# Tuning a minibinder against flavodoxin

The target is a flavodoxin from Eubacteriales: MRTLIVYSTKYGTTEKCARILSEKLGGNTTLHNLKVSGTPDTNEFDTIIIGGSIYVGQMIKEVTDFCSNNTETLKNKKLGLFICCMRDKELAEQQLSTLYPKELLDKAMVKDYFGGEFIFSKMSFVDKLIAKVVAKAKEDVSTISEEKISSFANKIKAFA

The starting binder has 76 residues: QGFSYEITPEDLEEIERRMAEYLDNGGSVEDDPDYDVDEDEEDANDAYLYEIVGEDSFPKVIELKAKFRAAARRRQ

Predicted starting complex, target first:
């Protein structure tokens, strides 16, 4: 099983999740960060996993563009989809079910959300100020679920 | 569940006041690599703020950030 994890991240949360997922998959797993590199060559991979963070209620642009520009290729692969978000339960499932193209959602073998992070120290002055005043936030928050990542990896391996 | 807070008029006033203080004390928009303005694209930092304030209050966040950039330009 040759697996490619394609992701994009602003603050590193989705990359952190992708790295944990890669470790749990083991074997021949390659990570591709769309922020650093352009469109990957998918020909040598049997399984493609796509992940992104939510940007203003929408999937981060690099992931959206990758999905829309490569739909035909992705439909012919074993496909896994994930998101990183701060929402939980019904709201996270709603985001997951609406933030990828329907064709990919229908083809994906595994779909889940892995949680997210609020990293105060990585925010701009203005963003940090708004967060402090409105939410009285003083500390970073992480809701990343290694349990969900492990479950996702086990499901991917079961279809191999 | 994380964050979802309504922005009050008092919050807006305090935020604007602190933005002015920051700029008056020599703060710069250009000292923040994540604050590089692309007015045709949503700033990735907005993802955190959207999750904090929610859909209804998010347009006010966009307005505040525009006011901050305008205030910074006037001081240059």
């Amino acid at each position: 099983m040759r697996t490619l994890i394609v992701y994009s991240t602003k603050y590193g949360t989705t990359e952190k999740c992708a790295r944990i997922l890669s470790e749990k998959l083991g074997g021949n797993t390659t990570l591709h960060n769309l922020k650093v590199s352009g469109t990957p060559d998918t020909n040598e991979f049997d399984t493609i996993i796509i992940g992104g963070s939510i940007y203003v209620g929408q999937m981060i642009k690099e992931v959206t563009d990758f999905c829309s520009n490569n739909t035909e290729t992705l439909k012919n692969k074993k496909l896994g989809l994930f998101i990183c978000c701060m929402r939980d339960k019904e709201l996270a499932e709603q985001q997951l079910s609406t933030l990828y193209p329907k064709e990919l959602l229908d083809k994906a073998m595994v779909k889940d959300y892995f949680g997210g992070e609020f990293i105060f120290s990585k925010m701009s002055f203005v963003d940090k100020l708004i967060a402090k005043v409105v939410a009285k936030a003083k500390e970073d928050v992480s809701t990343i679920s290694e349990e969900k990542i492990s479950s996702f990896a086990n499901k991917i391996k079961a279809f191999a | 569940q994380g964050f979802s807070y309504e922005i009050t008029p008092e919050d807006l006033e305090e935020i604007e006041r602190r933005m002015a203080e920051y700029l008056d004390n020599g703060g710069s928009v250009e000292d923040d690599p994540d604050y590089d303005v692309d007015e045709d694209e949503e700033d990735a930092n907005d993802a955190y703020l959207y999750e904090i304030v929610g859909e209804d209050s998010f347009p006010k966040v966009i307005e505040l950030k525009a006011k901050f950039r305008a205030a910074a330009r006037r001081r240059q």

The site centers on a largely helical stretch of the target, from S121 to A135. It offers hydrophobic side chains, including F125, V126, L129, I130, V133 and V134, alongside the charged K122, D127 and K128. Nearby target loops contribute K10, Y11, Y55, V56, M86, R87 and F118. The binder meets this surface with three helices, its N-terminal segment and the acidic loop before helix 2.

All structures here are models, and the effects on binding are computed estimates that no experiment has tested. Each variant is built on and compared with the reference, the best design up to that point. Substitutions always refer to the binder.

## 1. E42D and N45G

This pair is expected to enhance affinity. In the loop before helix 2, E42 rests against target V56, whereas the shorter D42 forms a salt bridge with target K10. In helix 2, N45 hydrogen-bonds to target Y11 and D127, which G45 only grazes. Binder D46 also settles against target Y55.

Moving a carboxylate from a hydrophobic neighbor to a lysine is a plausible gain, but this variant cannot separate the two substitutions. Both enter the reference.

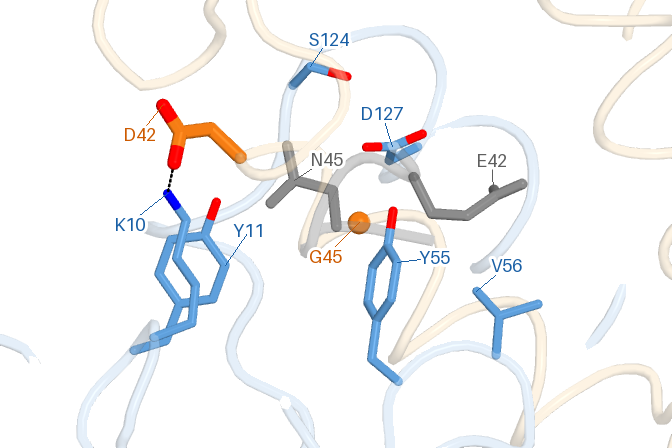
N45G and E42D near target K10, Y11, Y55, V56 and D127, with old side chains in gray, new ones in orange and target residues in blue. The close-ups each come from a single predicted structure, whose polar contacts are dashed; the discussion ignores those that don't recur across predictions.

## 2. F3Y

Adding a hydroxyl to this N-terminal ring leaves predicted binding essentially unchanged. F3 lies against target M86, and Y3 also reaches F118, A135 and V141. Elsewhere, binder E51 trades its salt bridge with target R87 for hydrogen bonds involving the backbone. The gains and losses may cancel, and the reference keeps F3.

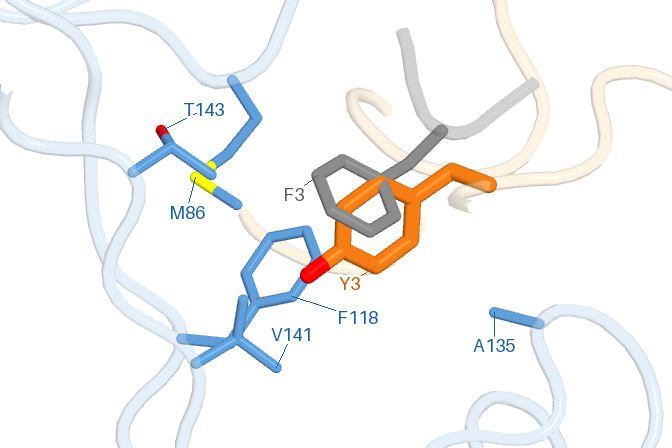
F3Y with target M86, F118, A135, V141 and T143.

## 3. E51G

The calculation is indifferent to removing this helix 2 side chain. E51 packs against target M86 and pairs with R87, while G51 hardly meets either. The backbone of binder Y50 gains a hydrogen bond to R87, which may compensate. An exposed salt bridge can also be worth little, because water solvates both charges well. E51 stays.

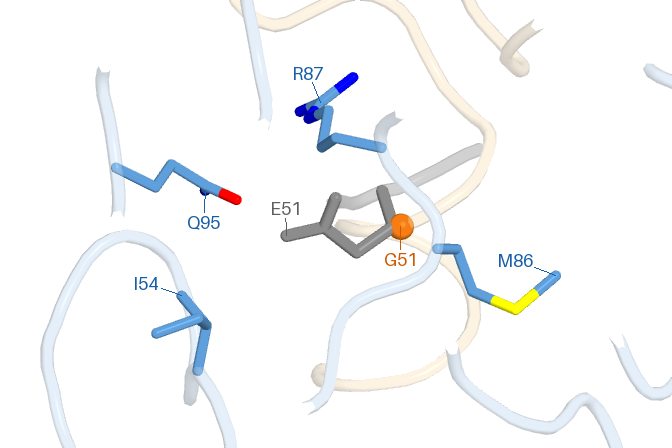
E51G with target I54, M86, R87 and Q95.

## 4. F3W and L49I

Together, these substitutions have no appreciable effect on predicted affinity. The larger W3 leaves target M86 for A135 and A137. In helix 2, I49 retains the contacts of L49 with target D127 and I130 but exchanges A131 for M123. The pair seems to redistribute packing without improving it, and neither substitution is kept.

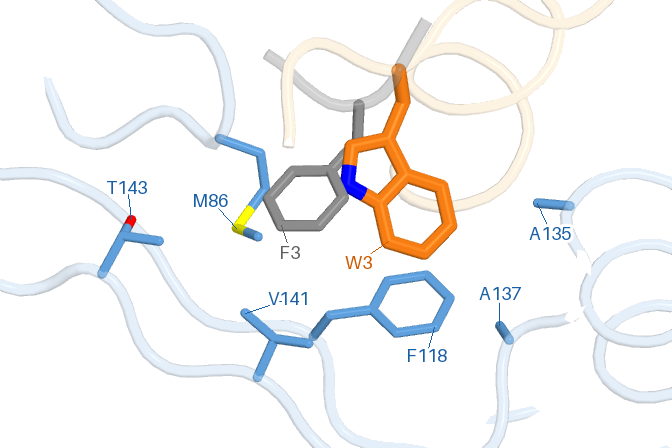
F3W with target M86, F118, A135, A137, V141 and T143.

## 5. Y35W

Predicted binding stays about the same with tryptophan at this loop position. Y35 leans on target S124, whereas W35 finds no consistent partner and binder P33 takes over the contact. A larger ring offers little unless there is a surface to bury it against. The reference retains Y35.

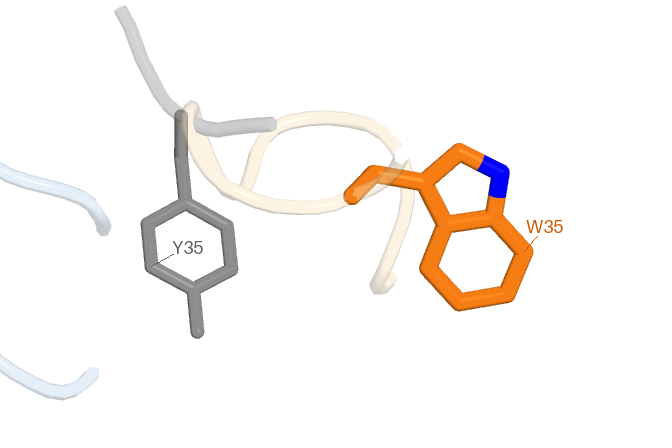
Y35W, with the old binder overlaid on the new pose and no target residue near enough to draw.

## 6. R18G

Glycine at this helix 1 position is neither favored nor disfavored by the calculation. R18 packs against target L129, while G18 only brushes L129 and F125. Binder Y5 and I7 also lose their contacts with target A135 and V134, respectively. The contacts do not explain why these losses are tolerated. R18 remains.

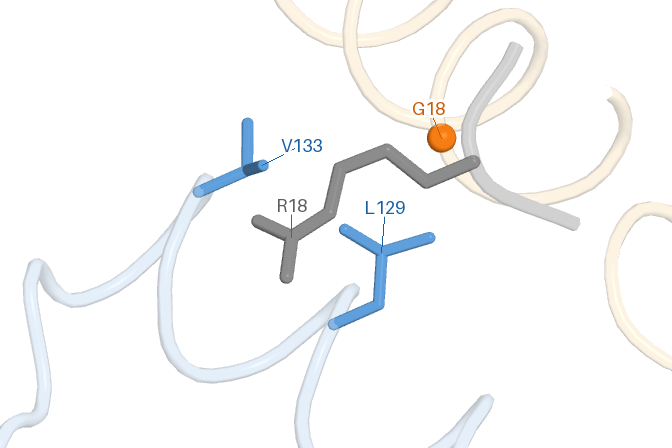
R18G with target L129 and V133.

## 7. D46E and F68W

The predicted stability of the complex holds roughly steady with this pair. In helix 2, D46 touches target Y55 but sits near the like-charged D127, and E46 has only glancing contact with either. In helix 3, W68 covers the same target residues as F68, namely F125 and V126. Lost packing may offset reduced repulsion, while the bigger ring finds no new partner. Neither is adopted.

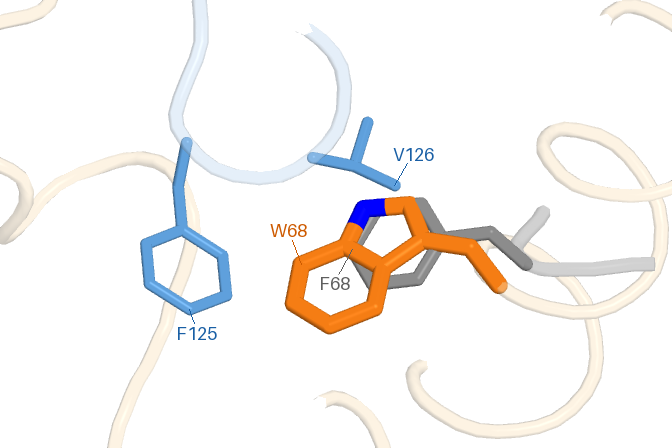
F68W with target F125 and V126.

## 8. K65R

Arginine at this helix 3 position is predicted to stabilize the complex. Both K65 and R65 form a salt bridge with target D127, but a guanidinium group can engage a carboxylate over a broader front.

The acidic loop also makes new contacts. Binder D32 pairs with target K128, Y35 packs against M123, and D36 forms a backbone-to-backbone hydrogen bond with S121. Meanwhile, binder D46 no longer crowds target D127. The benefit may therefore come partly from a better seating of the loop. R65 joins the reference.

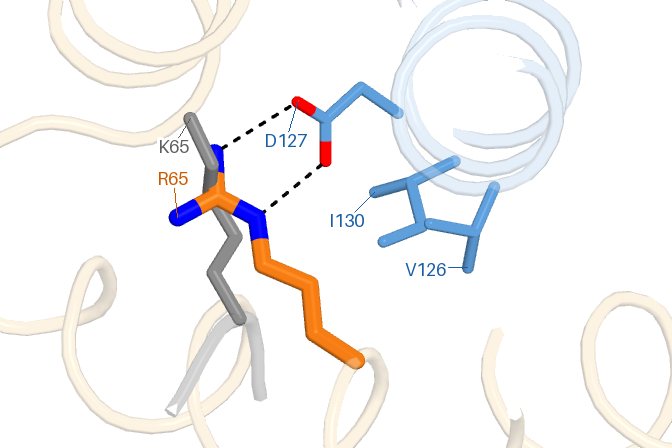
K65R with target V126, D127 and I130.

## 9. D11Q

Predicted binding is much weaker with glutamine at this helix 1 position. Locally it looks attractive: D11 packs against target V133, while Q11 adds a hydrogen bond to that residue's backbone and reaches V134.

However, binder F3 loses target M86 and F118, and binder D32 loses its salt bridge with K128. The new contacts may come at the cost of the fit elsewhere. D11 is retained.

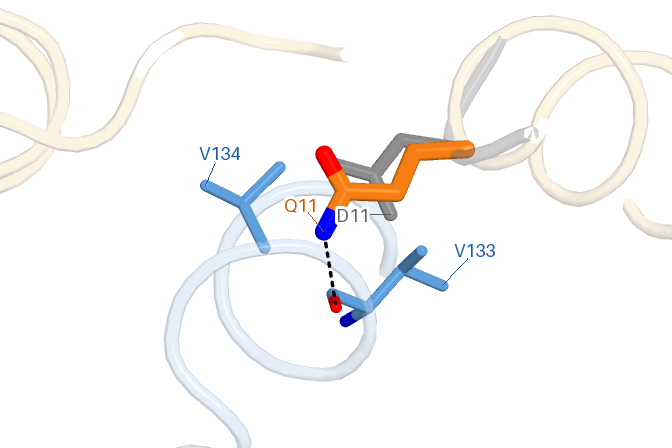
D11Q with target V133 and V134, the old binder overlaid on the new pose.

## 10. F3Y and D42E

The calculation strongly disfavors this combination. Y3 gains a backbone hydrogen bond with target M86 and contact with A135, but loses F118. E42 packs against target K10 and Y55 without the salt bridge that D42 makes to K10. The loop contacts gained with R65, involving binder D32, Y35 and D36, disappear too.

F3Y alone was neutral in an earlier reference, which casts suspicion on D42E or on the combination. Both are discarded.

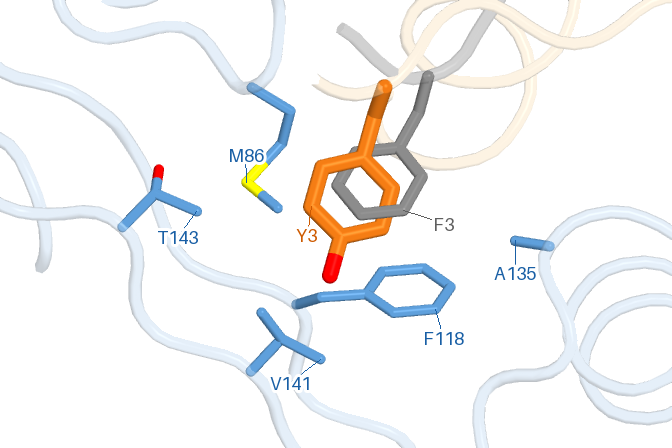
F3Y with target M86, F118, A135, V141 and T143.

## 11. D42E

On its own, this substitution is expected to reduce affinity, though less than the preceding pair. E42 keeps the salt bridge with target K10, but the backbone hydrogen bond from position 42 to target Y11 is lost. Binder F3 also slips off target F118.

Since the charge is the same, length probably matters: aspartate may reach K10 while holding the loop in a better position. This supports a role for E42D in the first variant, although the effect of N45G remains unknown. D42 stays.

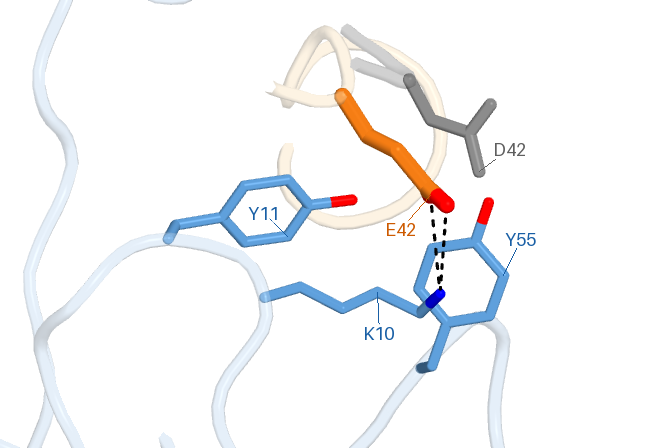
D42E with target K10, Y11 and Y55.

## 12. I52L

Leucine at this helix 2 position is favored by the calculation. I52 and L52 contact the same hydrophobic patch, formed by target F118, A131, V134 and A135, and binder E41 even loses a salt bridge with target K122.

The contacts alone do not explain the gain. Leucine branches farther from the backbone and may fit the patch better, and it is generally more comfortable in a helix. L52 is carried forward.

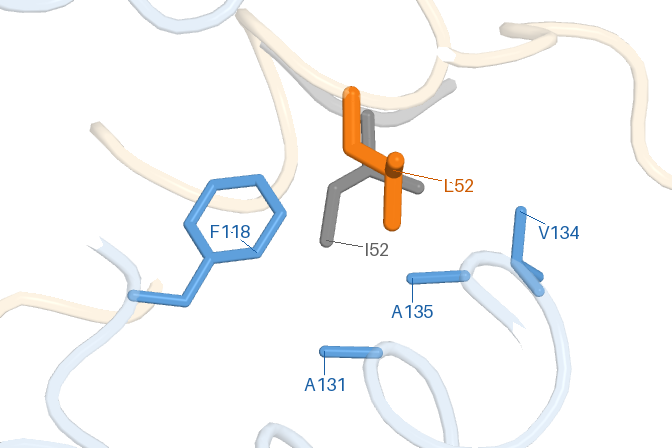
I52L with target F118, A131, V134 and A135.

## 13. D36G

Glycine at this loop position is predicted to destabilize the complex. D36 packs against target S121, makes backbone hydrogen bonds with S121 and K122, and forms a salt bridge with K122. G36 holds no lasting contact.

The loss spreads, as binder D32 releases target K128 and Y35 leaves M123 and S124. Removing the charge and adding flexibility probably loosens the whole segment. The reference keeps D36.

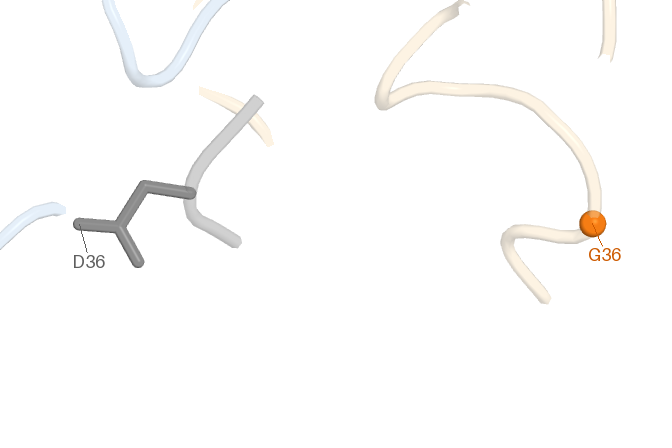
D36G, with the old binder overlaid on the new pose and no target residue near enough to draw.

## 14. R18Q

This helix 1 substitution is expected to reduce affinity sharply. R18 now packs against both target L129 and V133, whereas Q18 reaches only L129. Binder D36 also loses its salt bridge with target K122.

Shortening the side chain is not a sufficient explanation, because glycine was tolerated here. That test preceded R65 and L52, so the position may depend on its context, but the cause remains uncertain. R18 is kept.

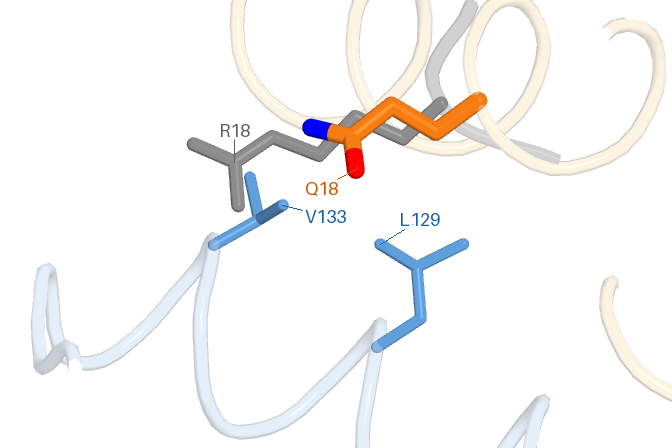
R18Q with target L129 and V133.

## 15. Y48I

Predicted binding is weaker when isoleucine replaces this helix 2 tyrosine. Y48 packs against target Y11, E117, F118, I119 and M123, and hydrogen-bonds to the backbone of I119. I48 retains much of the hydrophobic packing and adds F120, but gives up Y11, E117 and the hydrogen bond.

The loop contacts of binder D32, Y35 and D36 also erode. This spot appears to suit a long aromatic side chain with a polar tip, and Y48 remains.

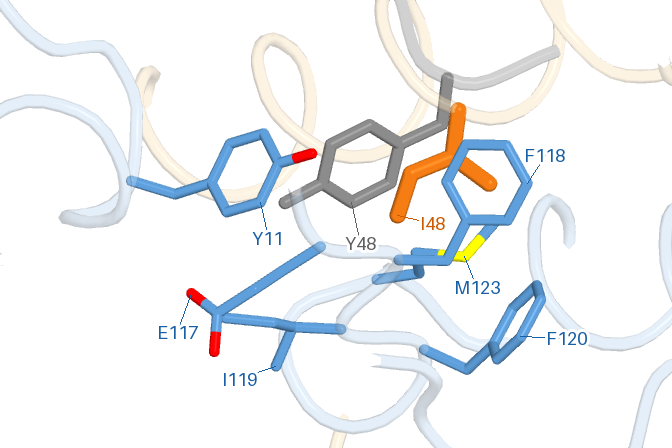
Y48I with target Y11, E117, F118, I119, F120 and M123.

## 16. D32W and A44W

These two tryptophans are predicted to destabilize the complex considerably. In the loop, W32 rests on target S124 and cannot replace the salt bridge of D32 with K128. In helix 2, W44 still meets target Y11 but loses the packing and backbone hydrogen bond that A44 makes with K122. Binder D36 also comes away from target S121.

Lost charge pairing and added bulk could each contribute, and this variant does not distinguish them. Neither is kept.

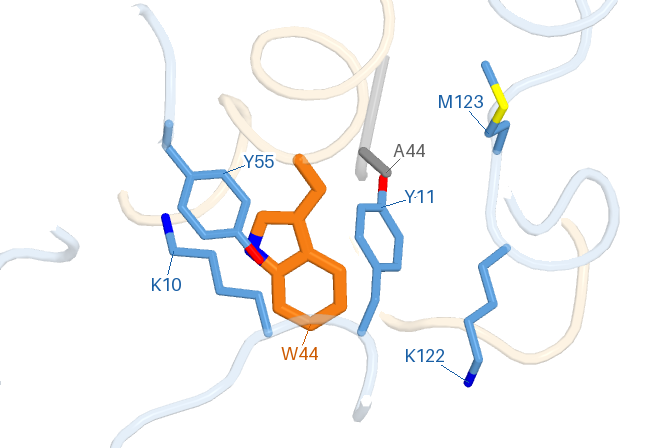
A44W with target K10, Y11, Y55, K122 and M123.

## The resulting design

The best design is variant 12, which carries E42D, N45G, I52L and K65R. Its predicted binding is much stronger than that of the starting design, and its interface is modeled with confidence.

Its sequence is: QGFSYEITPEDLEEIERRMAEYLDNGGSVEDDPDYDVDEDEDDAGDAYLYELVGEDSFPKVIELRAKFRAAARRRQ

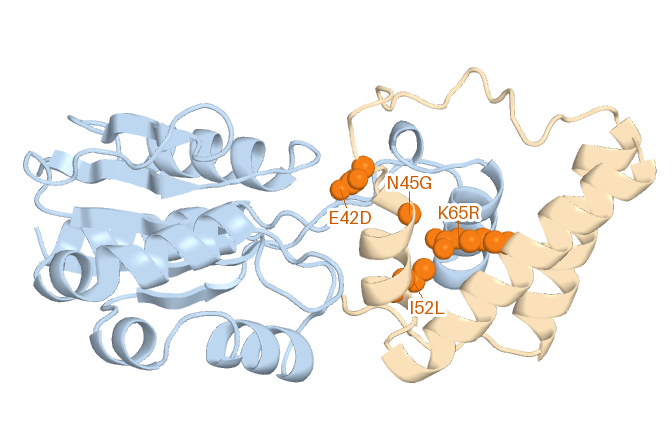
The final complex, with the target in pale blue, the binder in pale orange and side chains that differ from the start as orange spheres.

## What this target wants from a binder

The predictions favor a hydrophobic center with well-placed charges around it. In the binder's helix 2, leucine is preferred to isoleucine at position 52, against target F118, A131, V134 and A135. Tyrosine is preferred to isoleucine at 48, where it combines packing with a hydrogen bond to target I119. Binder I15, L49, L64 and F68 add hydrophobic cover over target F125, V126, I130 and V133, although none was changed on its own.

Among the charges, the calculation favors arginine at binder position 65 facing target D127, and short acidic side chains at 42 and 36 facing K10 and K122. Binder D32 pairs with target K128, a contact lost in most disfavored variants. The small A44, which sits against target Y11 and K122, is also worth preserving.

Binder positions 3, 35 and 51 tolerate the single substitutions tried, at least in an early reference. The predictions argue against glutamine at 11 or 18, glutamate at 42, glycine at 36, isoleucine at 48, and paired tryptophans at 32 and 44. No tryptophan-containing variant improves predicted binding. The favored changes mostly keep a side chain's chemistry while adjusting its length or shape, and leave the acidic loop seated against the target.